The target was an HTH araC/xylS-type domain-containing protein from Paenibacillus, possibly a single domain of it.

Target sequence: MTANHLSYVFKTQLGVTIHNYLKHVRIEQAKLRIFQGSQNLTEIAEDVGFSSIHLFSRTFKANVGVMPSKFAAIDSTSINK

Starting antibody Fv, numbered sequentially along VH and along VL: VH: QVQLVQSGAEVKKPGSSVKVSCKASGYSILQYLMHWVRQAPGQGLEWIGYIALKFGVIEYNQKFKDKATITADESTNTAYMELSSLRSEDTAVYYCARSYRGFDYWGQGTLVTVSS VL: DIQMTQSPSTLSASVGDRVTITCSASSSLYNVHWYQQKPGKAPKLLIYTTSNLASGVPARFSGSGSGTEFTLTISSLQPDDFATYYCHQDKILPYTFGQGTKVEVK

All structures and changes in binding reported here were predicted, and none was measured.

## Mutant 1: VL position 30

VL Tyr30His gave a better predicted binder than the starting design. This CDR-L1 residue lay against target Gln39, Glu43 and Asp47 before and after, but its hydrogen bond moved from Glu46 to Asp47. A compact hydrogen-bond donor may suit this acidic patch, even though VL Asn31 lost its bond to the target Ser38 backbone. The mutant became the template for further mutations.

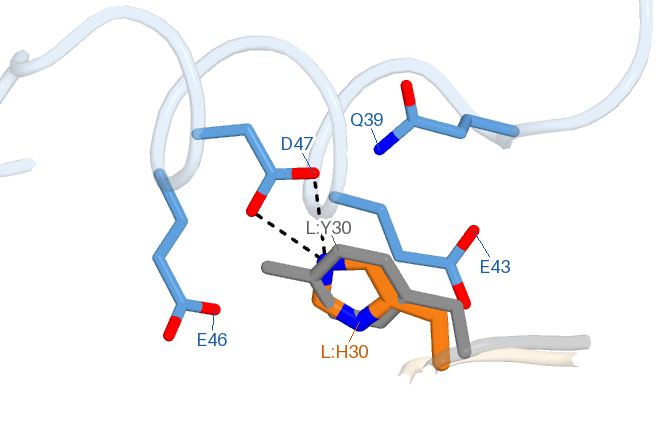
VL Tyr30His beside target Gln39, Glu43, Glu46 and Asp47, with the old side chain gray, the new one orange and the target's residues blue. These views use one predicted model apiece and draw its polar contacts as dashes; some don't hold up in repeat predictions, and the text doesn't count them.

## Mutant 2: VL position 90

The VL Asp90Tyr variant was predicted to perform worse than the template. In CDR-L3, the aspartate had hydrogen-bonded to target Gln36 and Ser38, with its backbone also bonding to Gln36. Tyrosine touched only Ser38, bonding to its backbone, and VL His30 lost its packing against target Asp47. The ring was probably too bulky for this polar network, and Asp90 stayed.

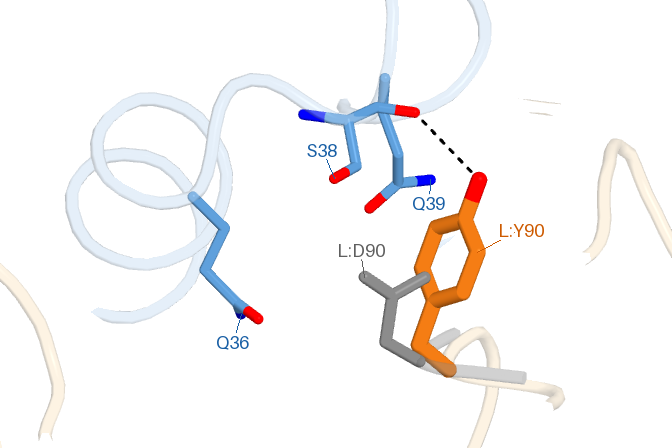
VL Asp90Tyr with target Gln36, Ser38 and Gln39.

## Mutant 3: VL position 90

The VL Asp90Glu form gripped the target about as tightly as the template in the prediction. Glutamate gave up the backbone bond and packing with target Gln36 but kept side-chain bonds to Gln36 and Ser38, while VL Asn31 regained its bond to Ser38. The carboxylate apparently mattered more than the exact length. The template was unchanged.

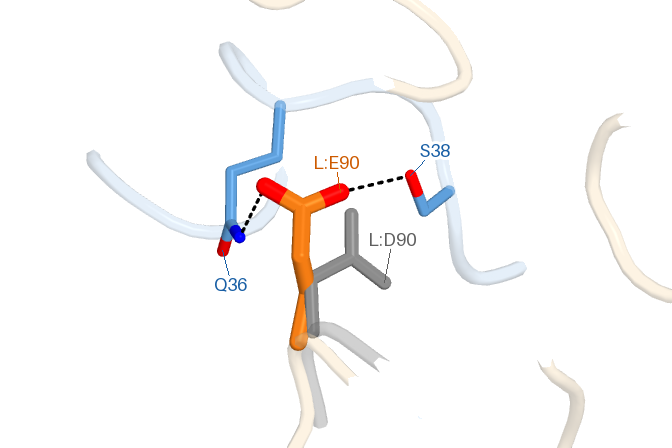
VL Asp90Glu with target Gln36 and Ser38.

## Mutant 4: VL positions 30 and 31

Judged against the template, VL His30Leu/Asn31Thr greatly diminished predicted binding. No reliable bound structure emerged, so the new contacts were unknown. Leucine could not replace histidine's hydrogen bond to target Asp47, a plausible cause, whereas Asn31 had only grazed target Ser38 and Glu43. The two effects could not be separated, and both mutations were dropped.

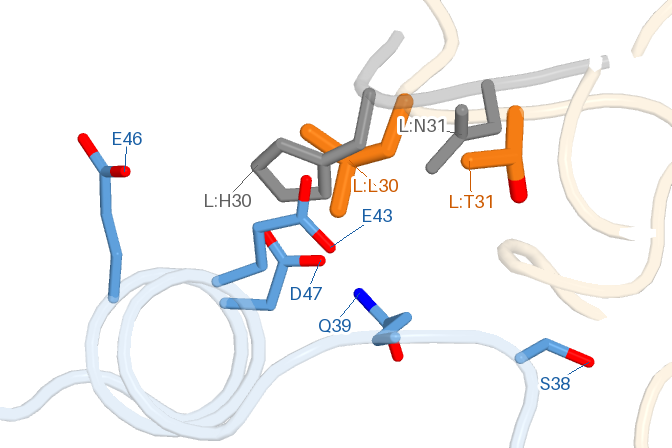
VL His30Leu/Asn31Thr with target Ser38, Gln39, Glu43, Glu46 and Asp47.

## Mutant 5: VH position 55

VH Phe55Leu brought essentially no change in predicted binding. Both side chains rested on target Lys31, Leu32 and Phe35 from CDR-H2, suggesting that this largely hydrophobic helical surface did not require an aromatic partner. The template kept phenylalanine.

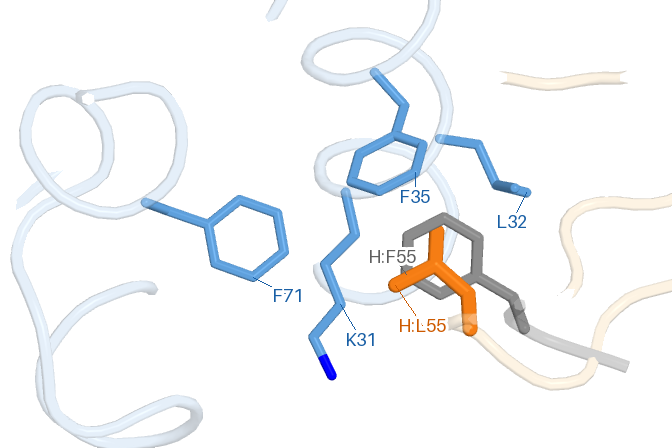
VH Phe55Leu with target Lys31, Leu32, Phe35 and Phe71.

## Mutant 6: VH positions 99 and 100

The VH Ser99Gly/Tyr100Phe variant outperformed the template in the prediction. The contacts in CDR-H3 did not explain why: position 99 remained at the fringe of the interface, and Phe100 stayed on target Gly37 while losing tyrosine's contact with Ile79. Glycine may have let the loop settle differently, but neither mutation was tested alone. Both entered the template.

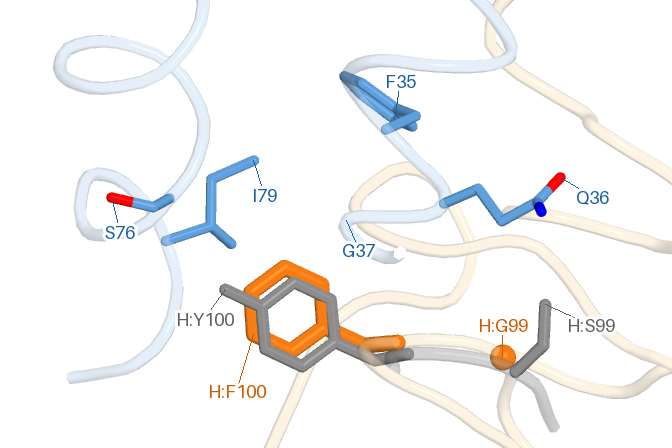
VH Ser99Gly/Tyr100Phe with target Phe35, Gln36, Gly37 and Ile79.

## Mutant 7: VH position 102

The VH Gly102Asp form was predicted to grip far less tightly, and it could not be placed on the target with confidence. This CDR-H3 glycine had only brushed target Ser38. It may have left necessary room or allowed a backbone shape that aspartate disfavors. Glycine was retained.

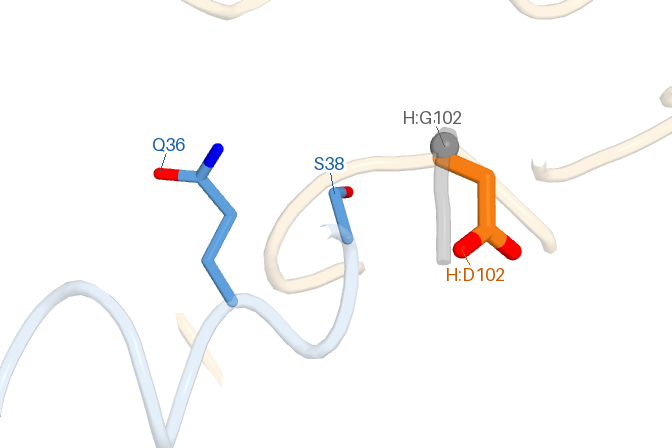
VH Gly102Asp laid onto the template's pose, with target Gln36 and Ser38.

## Mutant 8: VL position 30

Relative to the template, VL His30Glu sharply reduced predicted binding. In this template, histidine had hydrogen-bonded to target Gln39 and Asp47. Glutamate lost both bonds and placed a negative charge near target Glu43 and Asp47, making repulsion the likely cause. VH Phe100 also slipped off target Gly37. The mutation was discarded.

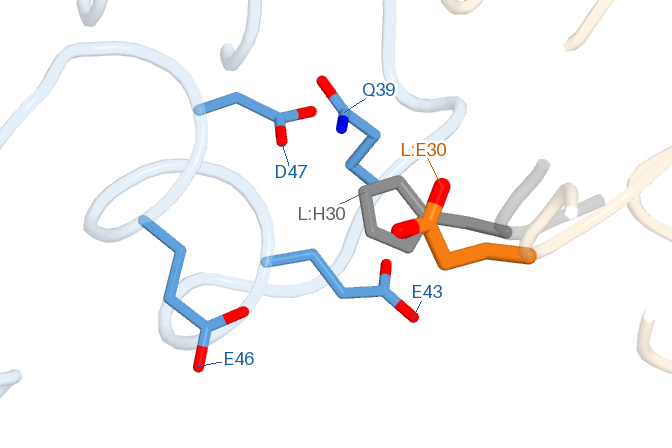
VL His30Glu with target Gln39, Glu43, Glu46 and Asp47.

## Mutant 9: VH position 102

VH Gly102Gln made a much worse predicted binder, again without a dependable bound structure. Since neutral glutamine fared as poorly as aspartate, space or loop conformation near target Ser38 seemed a better explanation than charge. The template kept Gly102.

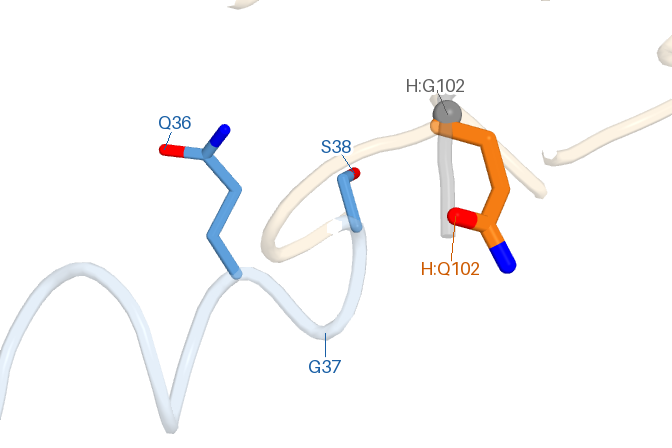
VH Gly102Gln laid onto the template's pose, with target Gln36, Gly37 and Ser38.

## Mutant 10: VH positions 31 and 55, VL positions 91 and 93

The variant with VH Gln31Tyr/Phe55Leu and VL Lys91Arg/Leu93Thr was predicted to perform better than the template. In CDR-H1, Tyr31 packed against target Asp75 and Ile79, where glutamine had made only glancing contact with Phe35 and Asn80. In CDR-L3, Arg91 kept lysine's backbone bond to target Arg33 and added a salt bridge to Asp47.

VH Leu55 lost contact with target Phe71, VH Leu33 and Tyr50 replaced VH Val57 against target Leu32, and VL position 93 had no stable contact in either form. Phe55Leu had been neutral alone, so the new packing and salt bridge were plausible contributors, though neither was isolated. All four mutations were carried forward.

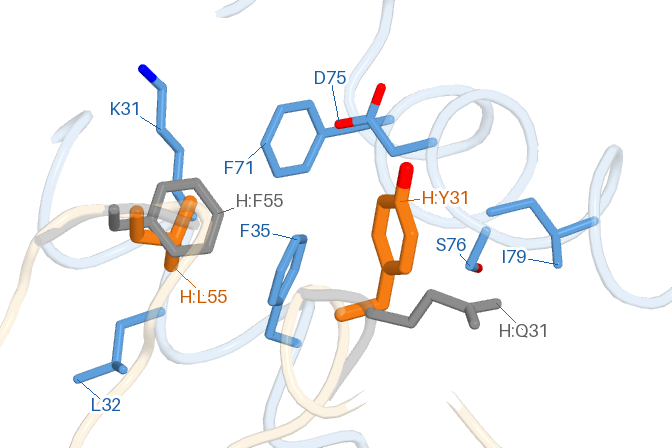
VH Gln31Tyr/Phe55Leu with target Lys31, Leu32, Phe35, Phe71, Asp75 and Ile79.

## Mutant 11: VH position 101

The VH Arg101Tyr form held the target less tightly in the prediction. Tyrosine preserved both the backbone-to-backbone hydrogen bond with target Gln36 and the packing on Gly37, but neighboring VH Phe100 lost its own Gly37 contact. A second ring may have crowded CDR-H3, or arginine's charge may have helped near the target's acidic patch. Arg101 stayed.

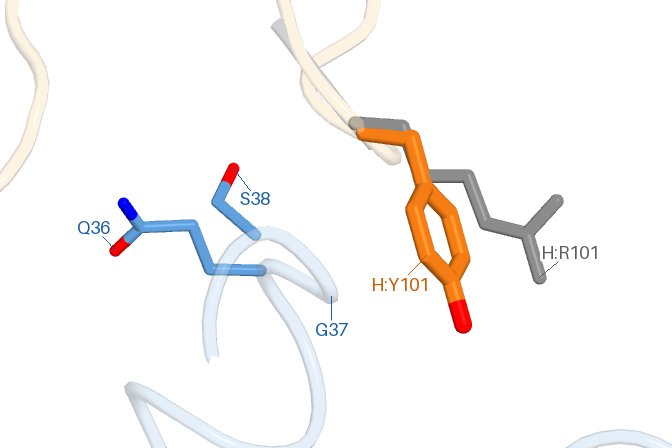
VH Arg101Tyr with target Gln36, Gly37 and Ser38.

## Mutant 12: VH position 55, VL position 95

Compared with the template, VH Leu55Tyr with VL Tyr95Trp weakened predicted binding. Trp95 packed on target Gln36, which tyrosine had scarcely reached, and VH Lys54 gained a salt bridge to target Asp75. However, VH Tyr55, Leu33 and Tyr50 all lost contact with target Leu32, while VH Val57 returned to it. Poorer coverage of Leu32 may have outweighed the gains, though neither mutation could be singled out. Neither was kept.

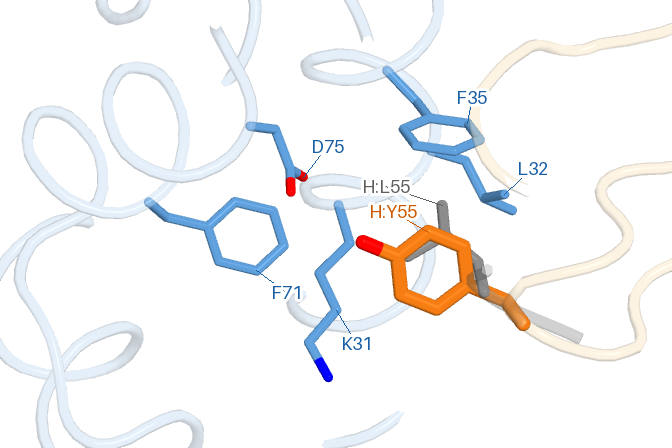
VH Leu55Tyr with target Lys31, Leu32, Phe35, Phe71 and Asp75.

## Mutant 13: VH position 32

VH Tyr32Thr left predicted binding about the same. This CDR-H1 position traded a hydrogen bond to target Asn80 for packing on Ile79, which VH Phe100 now touched too. The exchange appeared roughly even, and the template kept tyrosine.

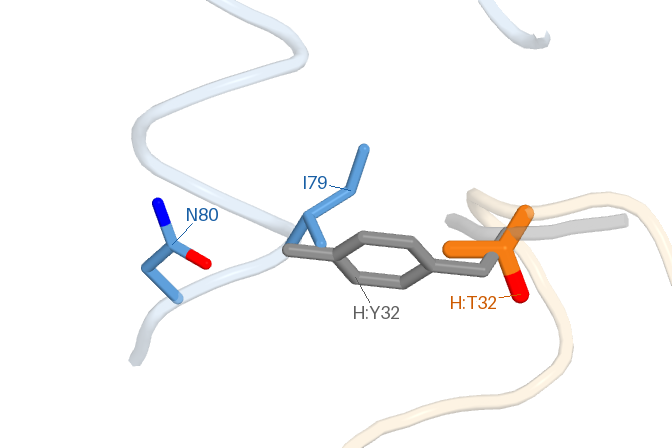
VH Tyr32Thr with target Ile79 and Asn80.

## Mutant 14: VH positions 31, 55 and 99, VL position 30

The variant with VH Tyr31Gln/Leu55Phe/Gly99Ser and VL His30Tyr, all returns to starting residues, was predicted to perform worse than the template. VH Gln31 touched target Ile79 but not Asp75, VH Ser99 remained peripheral, and VH Val57 replaced Leu33 and Tyr50 against target Leu32.

Yet VH Phe55 recovered target Phe71, VH Lys54 formed a salt bridge with target Asp75, and VL Tyr30 bonded to both target Glu46 and Asp47. The contacts therefore gave no clear explanation, although the outcome agreed with the earlier preference for VL His30. The template stood.

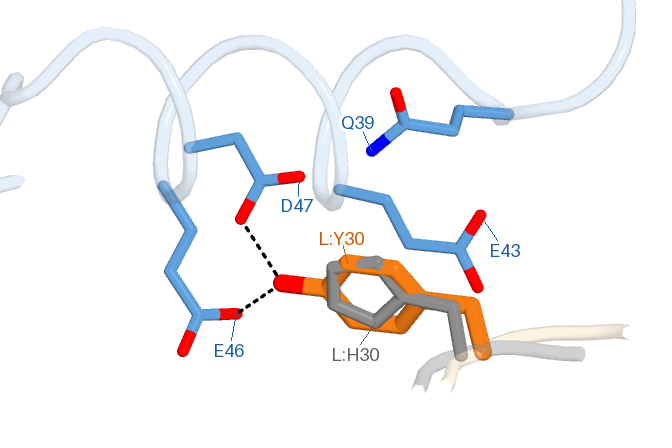
VL His30Tyr with target Gln39, Glu43, Glu46 and Asp47.

## Mutant 15: VH position 52, VL position 95

The form with VH Ala52Arg and VL Tyr95Phe was predicted to grip less tightly than the template. In CDR-H2, alanine had just grazed target Leu32, whereas arginine packed on Leu32 and Phe35 and formed a salt bridge with Asp75. Meanwhile, VH Leu33 and Tyr50 gave way to Val57 at target Leu32, and VH Lys54 left target Phe35. VL position 95 still hardly reached target Gln36. Arginine may have disturbed the existing packing, but its effect was not isolated. Both mutations were dropped.

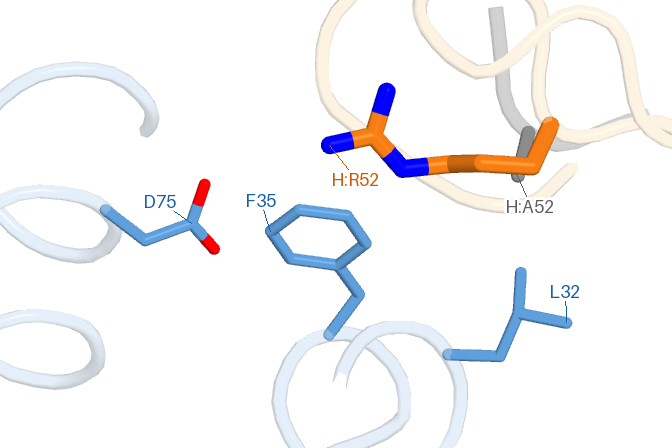
VH Ala52Arg with target Leu32, Phe35 and Asp75.

## What the predictions favored

Mutant 10 was the best design overall, with a confidently modelled interface and far better predicted binding than the start. It carried VH Gln31Tyr/Phe55Leu/Ser99Gly/Tyr100Phe and VL Tyr30His/Lys91Arg/Leu93Thr.

Final sequence: VH: QVQLVQSGAEVKKPGSSVKVSCKASGYSILYYLMHWVRQAPGQGLEWIGYIALKLGVIEYNQKFKDKATITADESTNTAYMELSSLRSEDTAVYYCARGFRGFDYWGQGTLVTVSS VL: DIQMTQSPSTLSASVGDRVTITCSASSSLHNVHWYQQKPGKAPKLLIYTTSNLASGVPARFSGSGSGTEFTLTISSLQPDDFATYYCHQDRITPYTFGQGTKVEVK

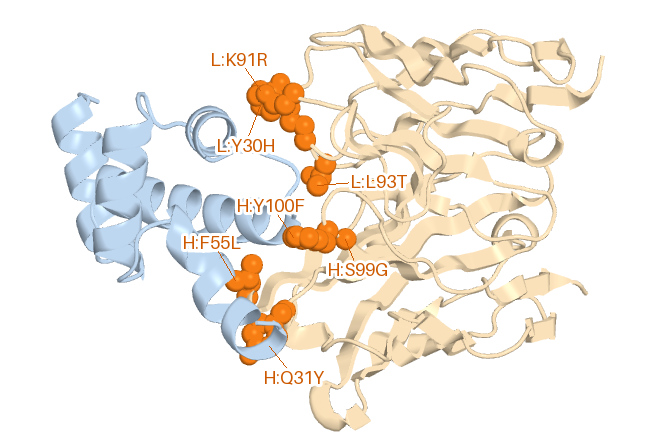
The whole final complex, with the target pale blue, the binder pale orange and side chains that differ from the start as orange spheres.

At target Gln36, Gly37 and Ser38, the predictions favored a close polar fit: a carboxylate at VL 90, arginine over tyrosine at VH 101, and glycine at VH 102. VL Asn31 and His33 added hydrogen bonds to target Ser38. At the acidic patch around target Glu43 and Asp47, they favored histidine at VL 30, with VL Arg91 supplying a salt bridge in the best design.

Target Leu32 and Phe35 suited hydrophobic partners, with leucine or phenylalanine at VH 55 and support from VH Leu33 and Tyr50. Near target Ile79, VH Tyr31 belonged to a favorable combination, and VH 32 accepted tyrosine or threonine.

The predictions argued most strongly against a negative charge at VL 30, the VL Leu30/Thr31 pair, and replacing VH Gly102. They also disfavored tyrosine at VL 90 and the combinations that put larger residues at VH 52 or 55, even when these added a salt bridge to target Asp75.